# Shaping a minibinder for a helix-turn-helix protein

The starting design is a 94-residue helical minibinder set against a helix-turn-helix domain-containing protein from Actinomycetes.

Target: MTRSNARRVVIGSMTIEDVMADLGIARSTFYEWRAKNRAPRCRRLPNGKIRVRIADYESWLDSLSEEAA

Starting design: SYMARAMAGESPGEKEARMERVRKKLRKQAEAYFRKNGIEPTPQLMADIMAIIFNDPKLLSAHFQSVEQGDDDQTNPLLAKAKHKLIKKMAAAQ

The predicted pose of the binder on its target:
Amino acid sequence: MTRSNARRVVIGSMTIEDVMADLGIARSTFYEWRAKNRAPRCRRLPNGKIRVRIADYESWLDSLSEEAA
Amino acid sequence: SYMARAMAGESPGEKEARMERVRKKLRKQAEAYFRKNGIEPTPQLMADIMAIIFNDPKLLSAHFQSVEQGDDDQTNPLLAKAKHKLIKKMAAAQ
């Protein structure tokens, strides 16, 4: 059991790079989606870095299937 | 659209064949998605992910529409959703 795994569980957030990798998309595609309001909610930390809470990412994923019908 | 196919009187055999074509396309798209994520698409992984999709009516409907429209921008996020459901299912099991 590694220290990084335990820390990740406690934090429960993703970088934009983590989201891009999980989706299998380019950075330009992700920012295009953000401009169109088709991306997960992001939050800015006090140090200026952007994070995506896992709960918000999963909520966004859930919303995708509601648009199919 | 589905309406045009219903009006044309698609036979049970034709419907089954169309469903199989969509299933094959979705499997290929899922394999590509996993490889892009650095995950080997083993036969067991593919069976598991297809079961997640086909046992969730809203997810199946979304995937069916995405495949028929050829919308790659919509396909990858839907596959990510299916992957996350599988991970949660596996975590809950042990």
């Amino acid at each position: 059991m590694t220290r990084s795994n335990a820390r990740r569980v406690v934090i429960g957030s993703m970088t934009i790079e983590d989201v891009m990798a999980d989706l299998g998309i380019a950075r330009s595609t992700f920012y295009e989606w953000r401009a169109k309001n088709r991306a997960p909610r992001c939050r800015r930390l006090p140090n200026g870095k952007i994070r995506v809470r896992i709960a918000d990412y999963e909520s966004w994923l859930d919303s995708l299937s509601e648009e199919a019908a | 659209s589905y309406m045009a196919r219903a009006m044309a009187g698609e036979s049970p055999g034709e419907k089954e064949a169309r469903m199989e074509r969509v299933r094959k396309k979705l499997r290929k798209q899922a394999e590509a998605y996993f490889r892009k994520n650095g995950i080997e698409p083993t036969p067991q992984l593919m069976a598991d992910i297809m079961a997640i999709i086909f046992n969730d009516p809203k997810l199946l409907s979304a995937h069916f529409q995405s495949v028929e429209q050829g919308d790659d921008d919509q396909t990858n996020p839907l596959l990510a959703k299916a992957k996350h459901k599988l991970i949660k299912k596996m975590a809950a099991a042990q």

Binder helix 5 supplies most contacts, running across the target's L23, W33, W60, L61 and L64 and reaching its acidic D22 and E58. Helix 2 meets the target backbone at D22 and G24, and helix 4 touches target S65.

All structures and binding effects here are computed, and none has been tested experimentally. Each trial mutates the reference, the best binder so far, initially the starting design.

## Helix 5 and its flanking contacts

Problem: Binder Q65, in helix 4, grazes target E67. K81, in helix 5, rests on target L61 and D62 and hydrogen-bonds to the D62 backbone and S65. Might Q65L/K81H be expected to bind more poorly?

Solution: Yes, poorer binding is expected, and no reliable pose emerges. Both side chains change character, so neither can be blamed alone.

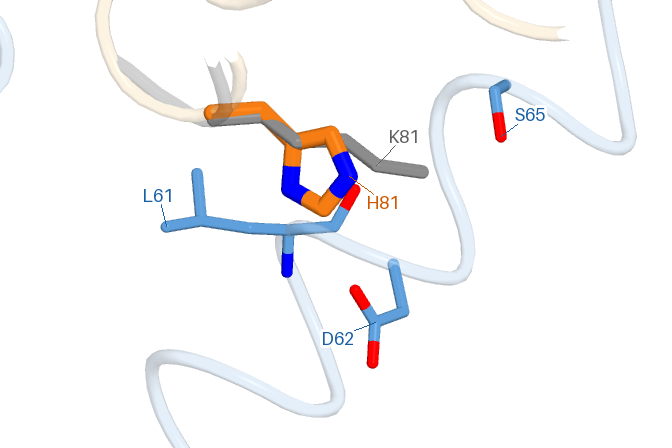
K81H overlaid on the reference pose near target L61, D62 and S65, with the old side chain gray, the new one orange and target residues blue. These views use one predicted model apiece and draw its polar contacts as dashes; the description keeps to bonds found in a majority of the models.

Problem: Binder K83, in helix 5, forms a salt bridge with target D22. Would K83S outcompete the reference?

Solution: No, it is predicted to lose badly, with no dependable placement. Serine is short and uncharged, so losing the charge pair is the likely cause.

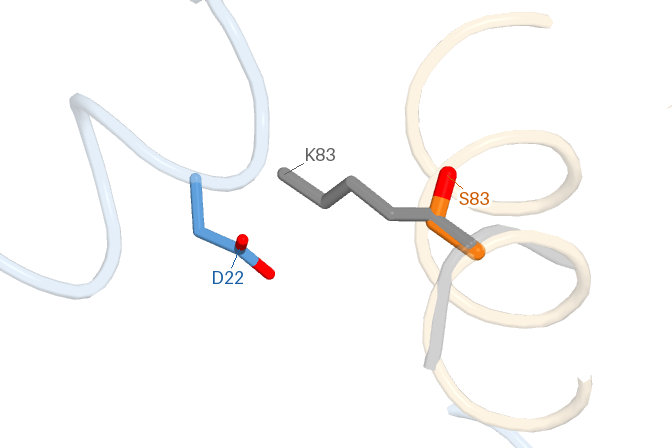
K83S overlaid on the reference pose beside target D22.

Problem: Binder A80, in helix 5, lightly brushes target D22, L23, Y57 and L61. Does A80V make the binder less sticky?

Solution: Yes, it is predicted to be less sticky, and its pose is uncertain. The surrounding target residues may leave too little room for anything larger than alanine.

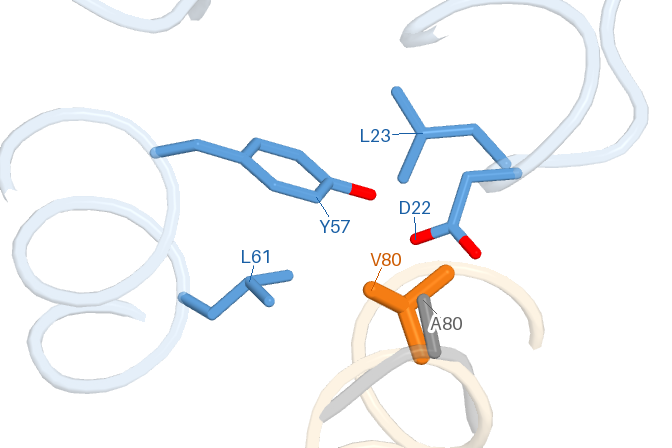
A80V overlaid on the reference pose among target D22, L23, Y57 and L61.

Problem: Binder K36, in helix 2, lies against target G24 and hydrogen-bonds to its backbone. Is K36D beneficial, detrimental or neutral?

Solution: Detrimental, by prediction, with no convincing pose. Aspartate lacks lysine's reach and hydrogen-bond donor, and probably brings unwelcome negative charge toward target D22.

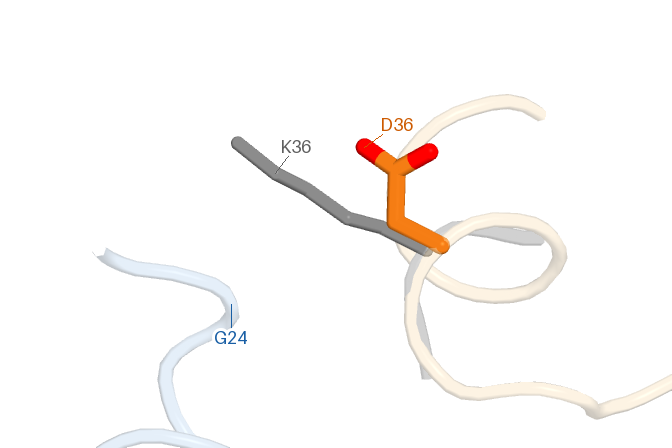
K36D overlaid on the reference pose beside target G24.

Problem: Binder H84, in helix 5, hydrogen-bonds to target D22 and nestles against D22, Y57 and L61. Say we engineer in H84N: gain, loss or no real change?

Solution: A large predicted loss, leaving the pose unresolved. Asparagine can hydrogen-bond, but probably cannot replace the ring's fit against target Y57 and L61.

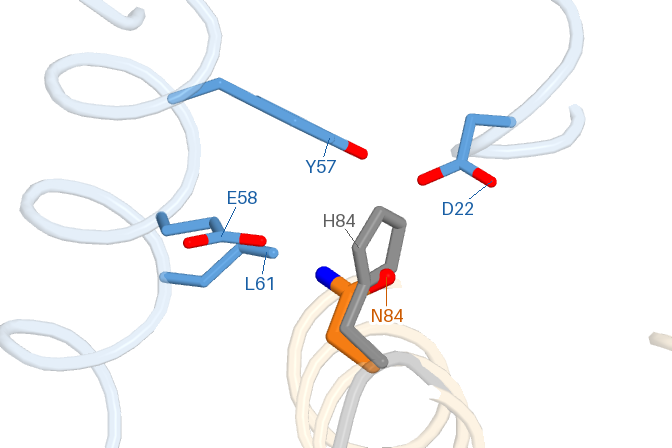
H84N overlaid on the reference pose near target D22, Y57, E58 and L61.

Problem: Binder L78, in helix 5, leans on target L64. Might L78M be expected to bind more poorly?

Solution: Yes, weaker binding is expected, without a trustworthy pose. Methionine is also hydrophobic, but its flexible, unbranched chain may fit less snugly.

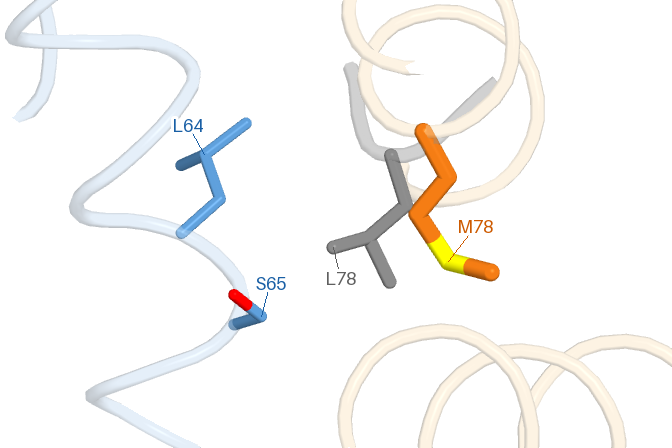
L78M near target L64 and S65.

Problem: Binder P77, in helix 5, sits against target L23, W33, W60 and L64. Would P77A outcompete the reference?

Solution: No, it is predicted to lose by a wide margin, with no settled pose. With the surrounding binder residues as they stand, the interface seems to rely on proline's ring covering this hydrophobic patch.

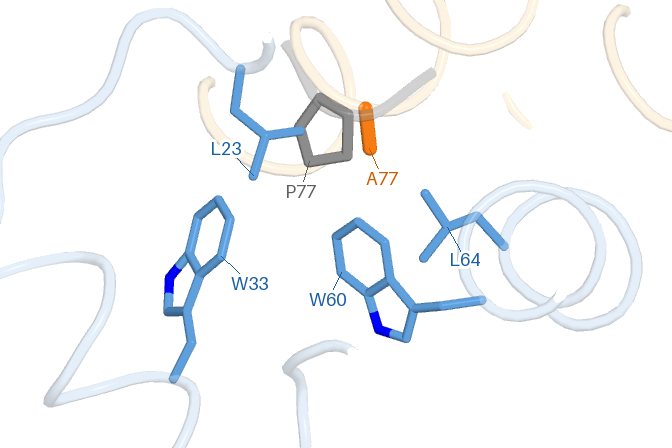
P77A overlaid on the reference pose near target L23, W33, W60 and L64.

Problem: Binder S61, in helix 4, has no lasting target contact, while H84 touches target D22, Y57 and L61. Does S61D/H84R make the binder less sticky?

Solution: Yes, far less sticky in the prediction, and it cannot be placed reliably. Losing histidine's fit is a plausible cause, though this pair does not isolate it.

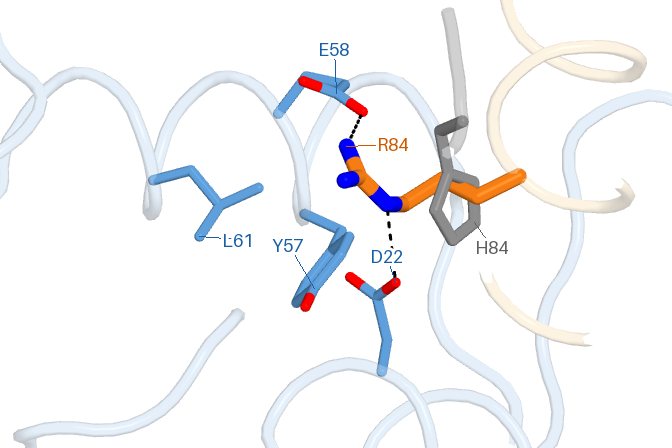
H84R near target D22, Y57, E58 and L61.

## The target's loop and hydrophobic face

Problem: Binder Y33, in helix 2, touches target L23 and hydrogen-bonds to the D22 backbone. N76, in helix 5, bonds to the target backbone at L23 and G24. Is Y33H/N76Q beneficial, detrimental or neutral?

Solution: Neutral, by prediction, so the reference stays. The backbone bonds disappear, but binder H33 still touches target L23 and Q76 meets target I25. Binder K81 gains target L64, while P77 loses target L23. New packing may offset the lost bonds.

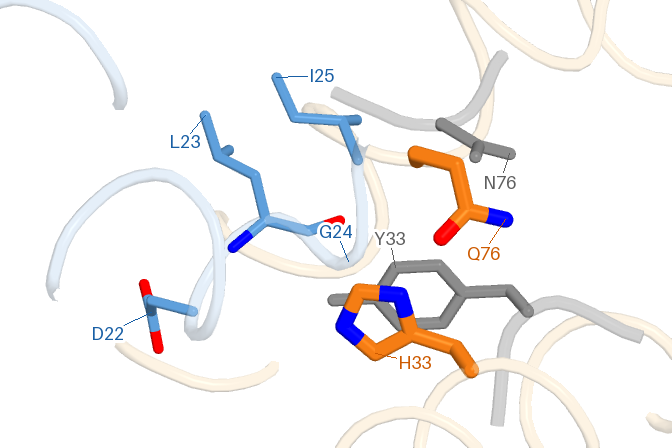
Y33H/N76Q near target D22, L23, G24 and I25.

Problem: Binder P77 covers target L23, W33, W60 and L64, and K81 contacts target L61, D62 and S65. Say we introduce P77E/K81R: gain, loss or no real change?

Solution: A large loss is predicted, with no credible pose. Glutamate's charge probably suits the hydrophobic patch poorly, though arginine may share the blame.

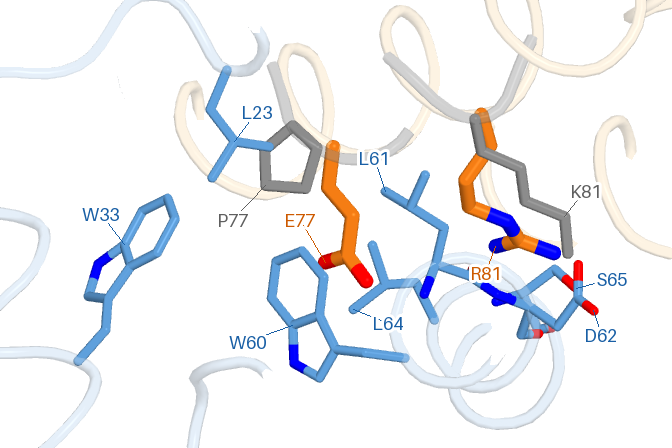
P77E/K81R overlaid on the reference pose near target L23, W33, W60, L61, D62, L64 and S65.

Problem: Binder K81 lies on target L61 and D62, hydrogen-bonding to the D62 backbone and S65. Might K81L be expected to bind more poorly?

Solution: No, it is expected to bind better, and it becomes the reference. Leucine gives up the hydrogen bonds but keeps the packing on target L61 and D62. A compact nonpolar side chain apparently suits this spot better than a flexible, charged one.

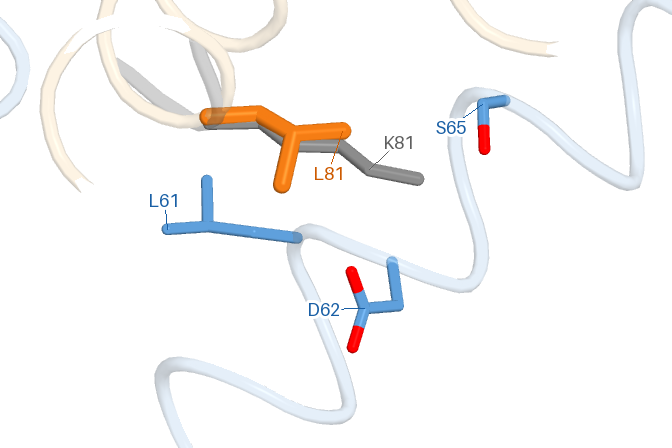
K81L near target L61, D62 and S65.

Problem: In the K81L reference, binder H84 still bonds to target D22 and touches Y57 and L61. Would H84R outcompete it?

Solution: No, it is predicted to fall far behind, with no reliable pose. Arginine could in principle pair with the target's acids, but its long chain probably fits worse than histidine's ring.

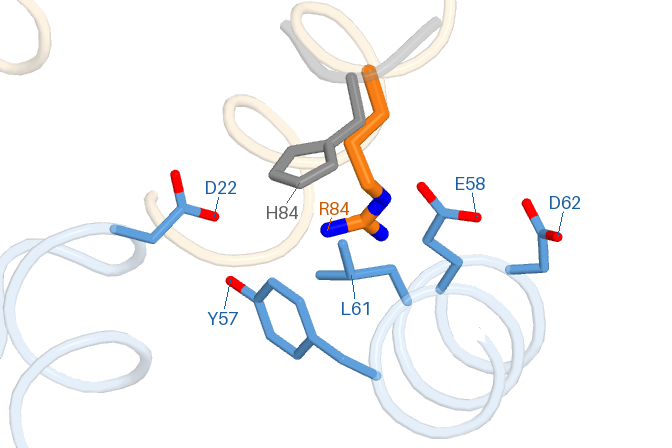
H84R overlaid on the reference pose near target D22, Y57, E58, L61 and D62.

## Helices 4 and 5 along the target's tail and central patch

Problem: Binder A62, in helix 4, rests on target S65. Does A62R make the binder less sticky?

Solution: Yes, less sticky by prediction. Yet arginine forms a salt bridge with target E67 and a hydrogen bond to the L64 backbone, and binder L81 gains target S65. These added contacts do not explain the decline.

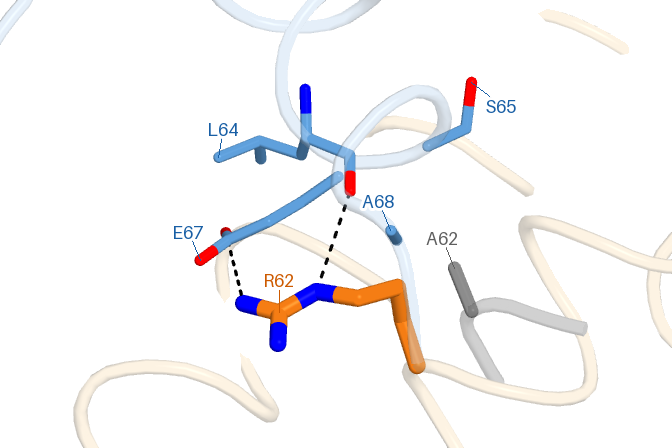
A62R near target L64, S65, E67 and A68.

Problem: Binder Q65 now touches target A68. Is Q65I beneficial, detrimental or neutral?

Solution: Strongly detrimental in the prediction, with the pose left uncertain. A branched hydrophobic residue may be ill suited to the target's acidic tail, though so modest a contact hardly explains the size of the drop.

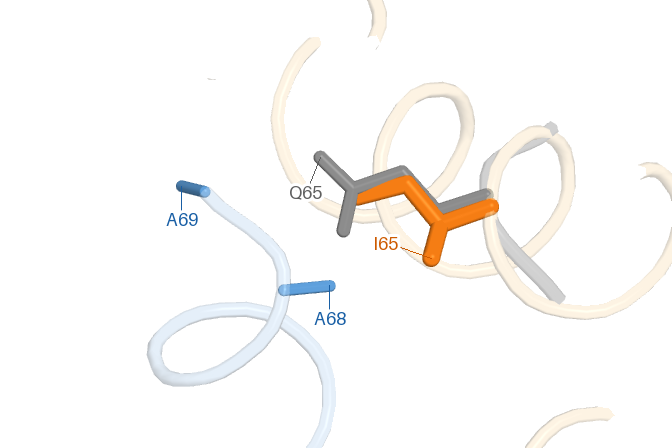
Q65I overlaid on the reference pose near target A68 and A69.

Problem: Binder P77 touches target L23, W33 and W60, while H84 contacts target D22, Y57 and L61. Say we build P77K/H84M: gain, loss or no real change?

Solution: A large predicted loss, without a dependable pose. Lysine puts charge on a hydrophobic patch, and methionine cannot reproduce histidine's hydrogen bond. Either or both may be responsible.

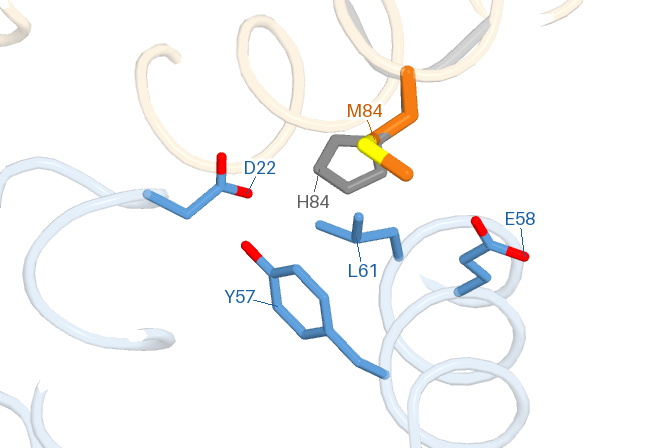
H84M overlaid on the reference pose near target D22, Y57, E58 and L61.

Problem: Binder A80 still only grazes target D22, L23, Y57 and L61. Might A80N be expected to bind more poorly?

Solution: Yes, much poorer binding is expected, and no convincing pose appears. Like valine, asparagine probably crowds the space, and it may also bury an unpartnered polar group.

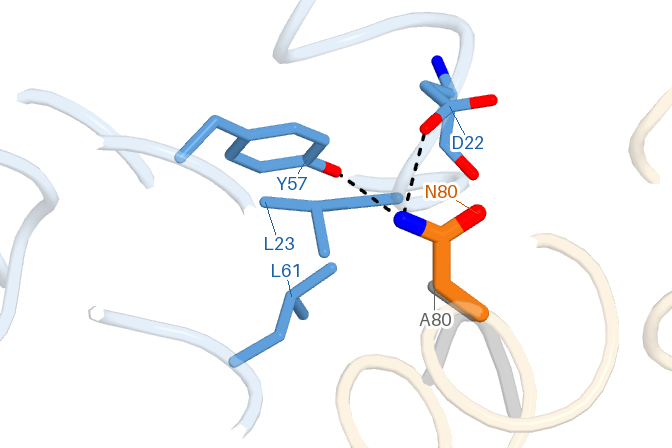
A80N among target D22, L23, Y57 and L61.

Problem: Binder Q65 touches target A68, and D73, in helix 5, brushes target W33. Would Q65R/D73N outcompete the reference?

Solution: Yes, it is predicted to win, and both mutations carry forward. Binder R65 has no steady partner, and N73 only skims target I25, T29 and W33. Binder N37 gains a bond to the target A21 backbone, while N76 loses its bond to target L23 and P77 leaves target W60. The more positive net charge may suit this acidic surface, but neither mutation can be credited alone.

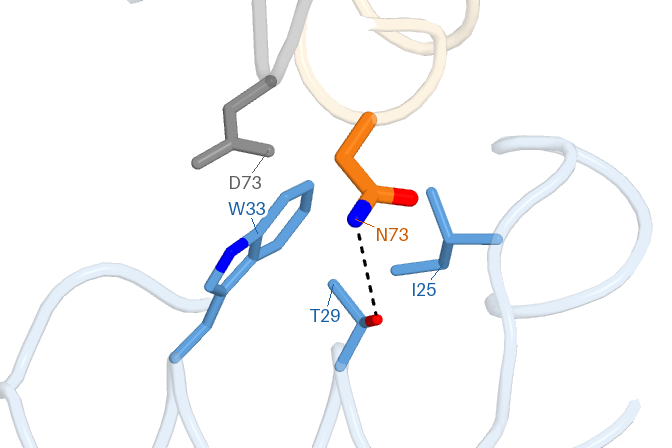
D73N near target I25, T29 and W33.

Problem: In this reference, binder H84 bonds to target D22 and lies against Y57 and L61. Does H84R make the binder less sticky?

Solution: Yes, far less sticky by prediction, again with no settled pose. Histidine's shape seems to matter more here than added positive charge.

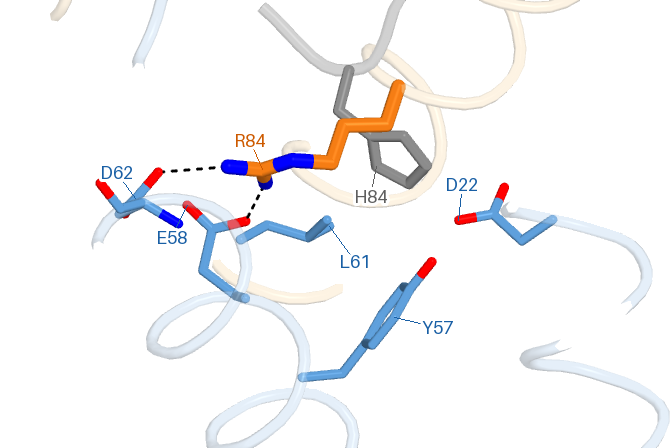
H84R near target D22, Y57, E58, L61 and D62.

Problem: With Q65R/D73N/K81L in place, binder P77 touches target L23, I25 and W33. Is P77A beneficial, detrimental or neutral?

Solution: Beneficial, by prediction, and it becomes the reference. Alanine keeps only target W33, while binder N73 now packs against target I25 and W33. The smaller residue may let N73 settle closer. The same mutation fared far worse in the starting design, so its effect depends on the rest of the binder.

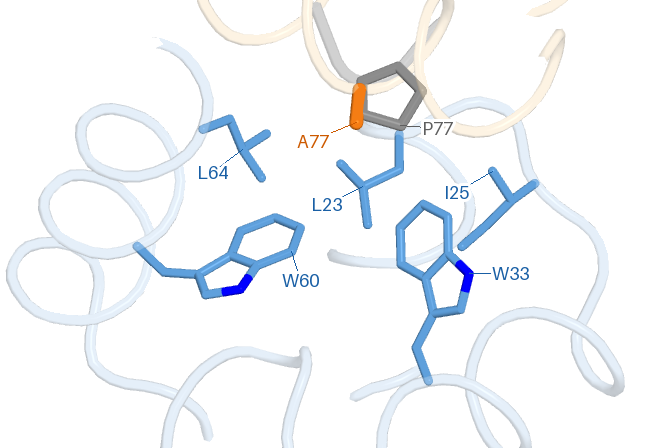
P77A near target L23, I25, W33, W60 and L64.

## What the target wants from a binder

The best design carries Q65R/D73N/P77A/K81L. It has a confidently modelled interface and is predicted to bind far better than the start.

Final design: SYMARAMAGESPGEKEARMERVRKKLRKQAEAYFRKNGIEPTPQLMADIMAIIFNDPKLLSAHFRSVEQGDDNQTNALLALAKHKLIKKMAAAQ

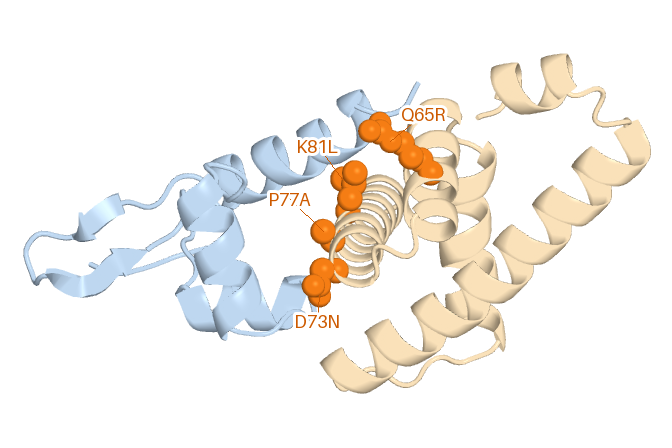
The final complex, with the target pale blue, the binder pale orange and side chains that differ from the start as orange spheres.

The predictions favor an interface carried by binder helix 5. Keep K83 paired with target D22, and H84 bonded to target D22 and E58 while packing on Y57 and L61. Binder position 80 should stay small, and leucines suit 78 and 81, against target L64 and L61 respectively. Near target W33, neutral N73 with small A77 is favored, though alanine is predicted to help only alongside the other retained mutations.

Around the rim, the predictions favor keeping binder K36 at the target G24 backbone and a small residue at 62. In the final model, binder K58 and K88 pair with target E66 and E58, and R65 bonds to the target E67 backbone. Binder positions 33 and 76 tolerate at least one joint substitution.

The predictions argue against replacing H84, removing the charge at 83, enlarging A80, or placing aspartate at 36 or isoleucine at 65. Charged residues at 77 also look unfavorable, though they appear only in paired mutations. An extra salt bridge alone is no guarantee of better predicted binding.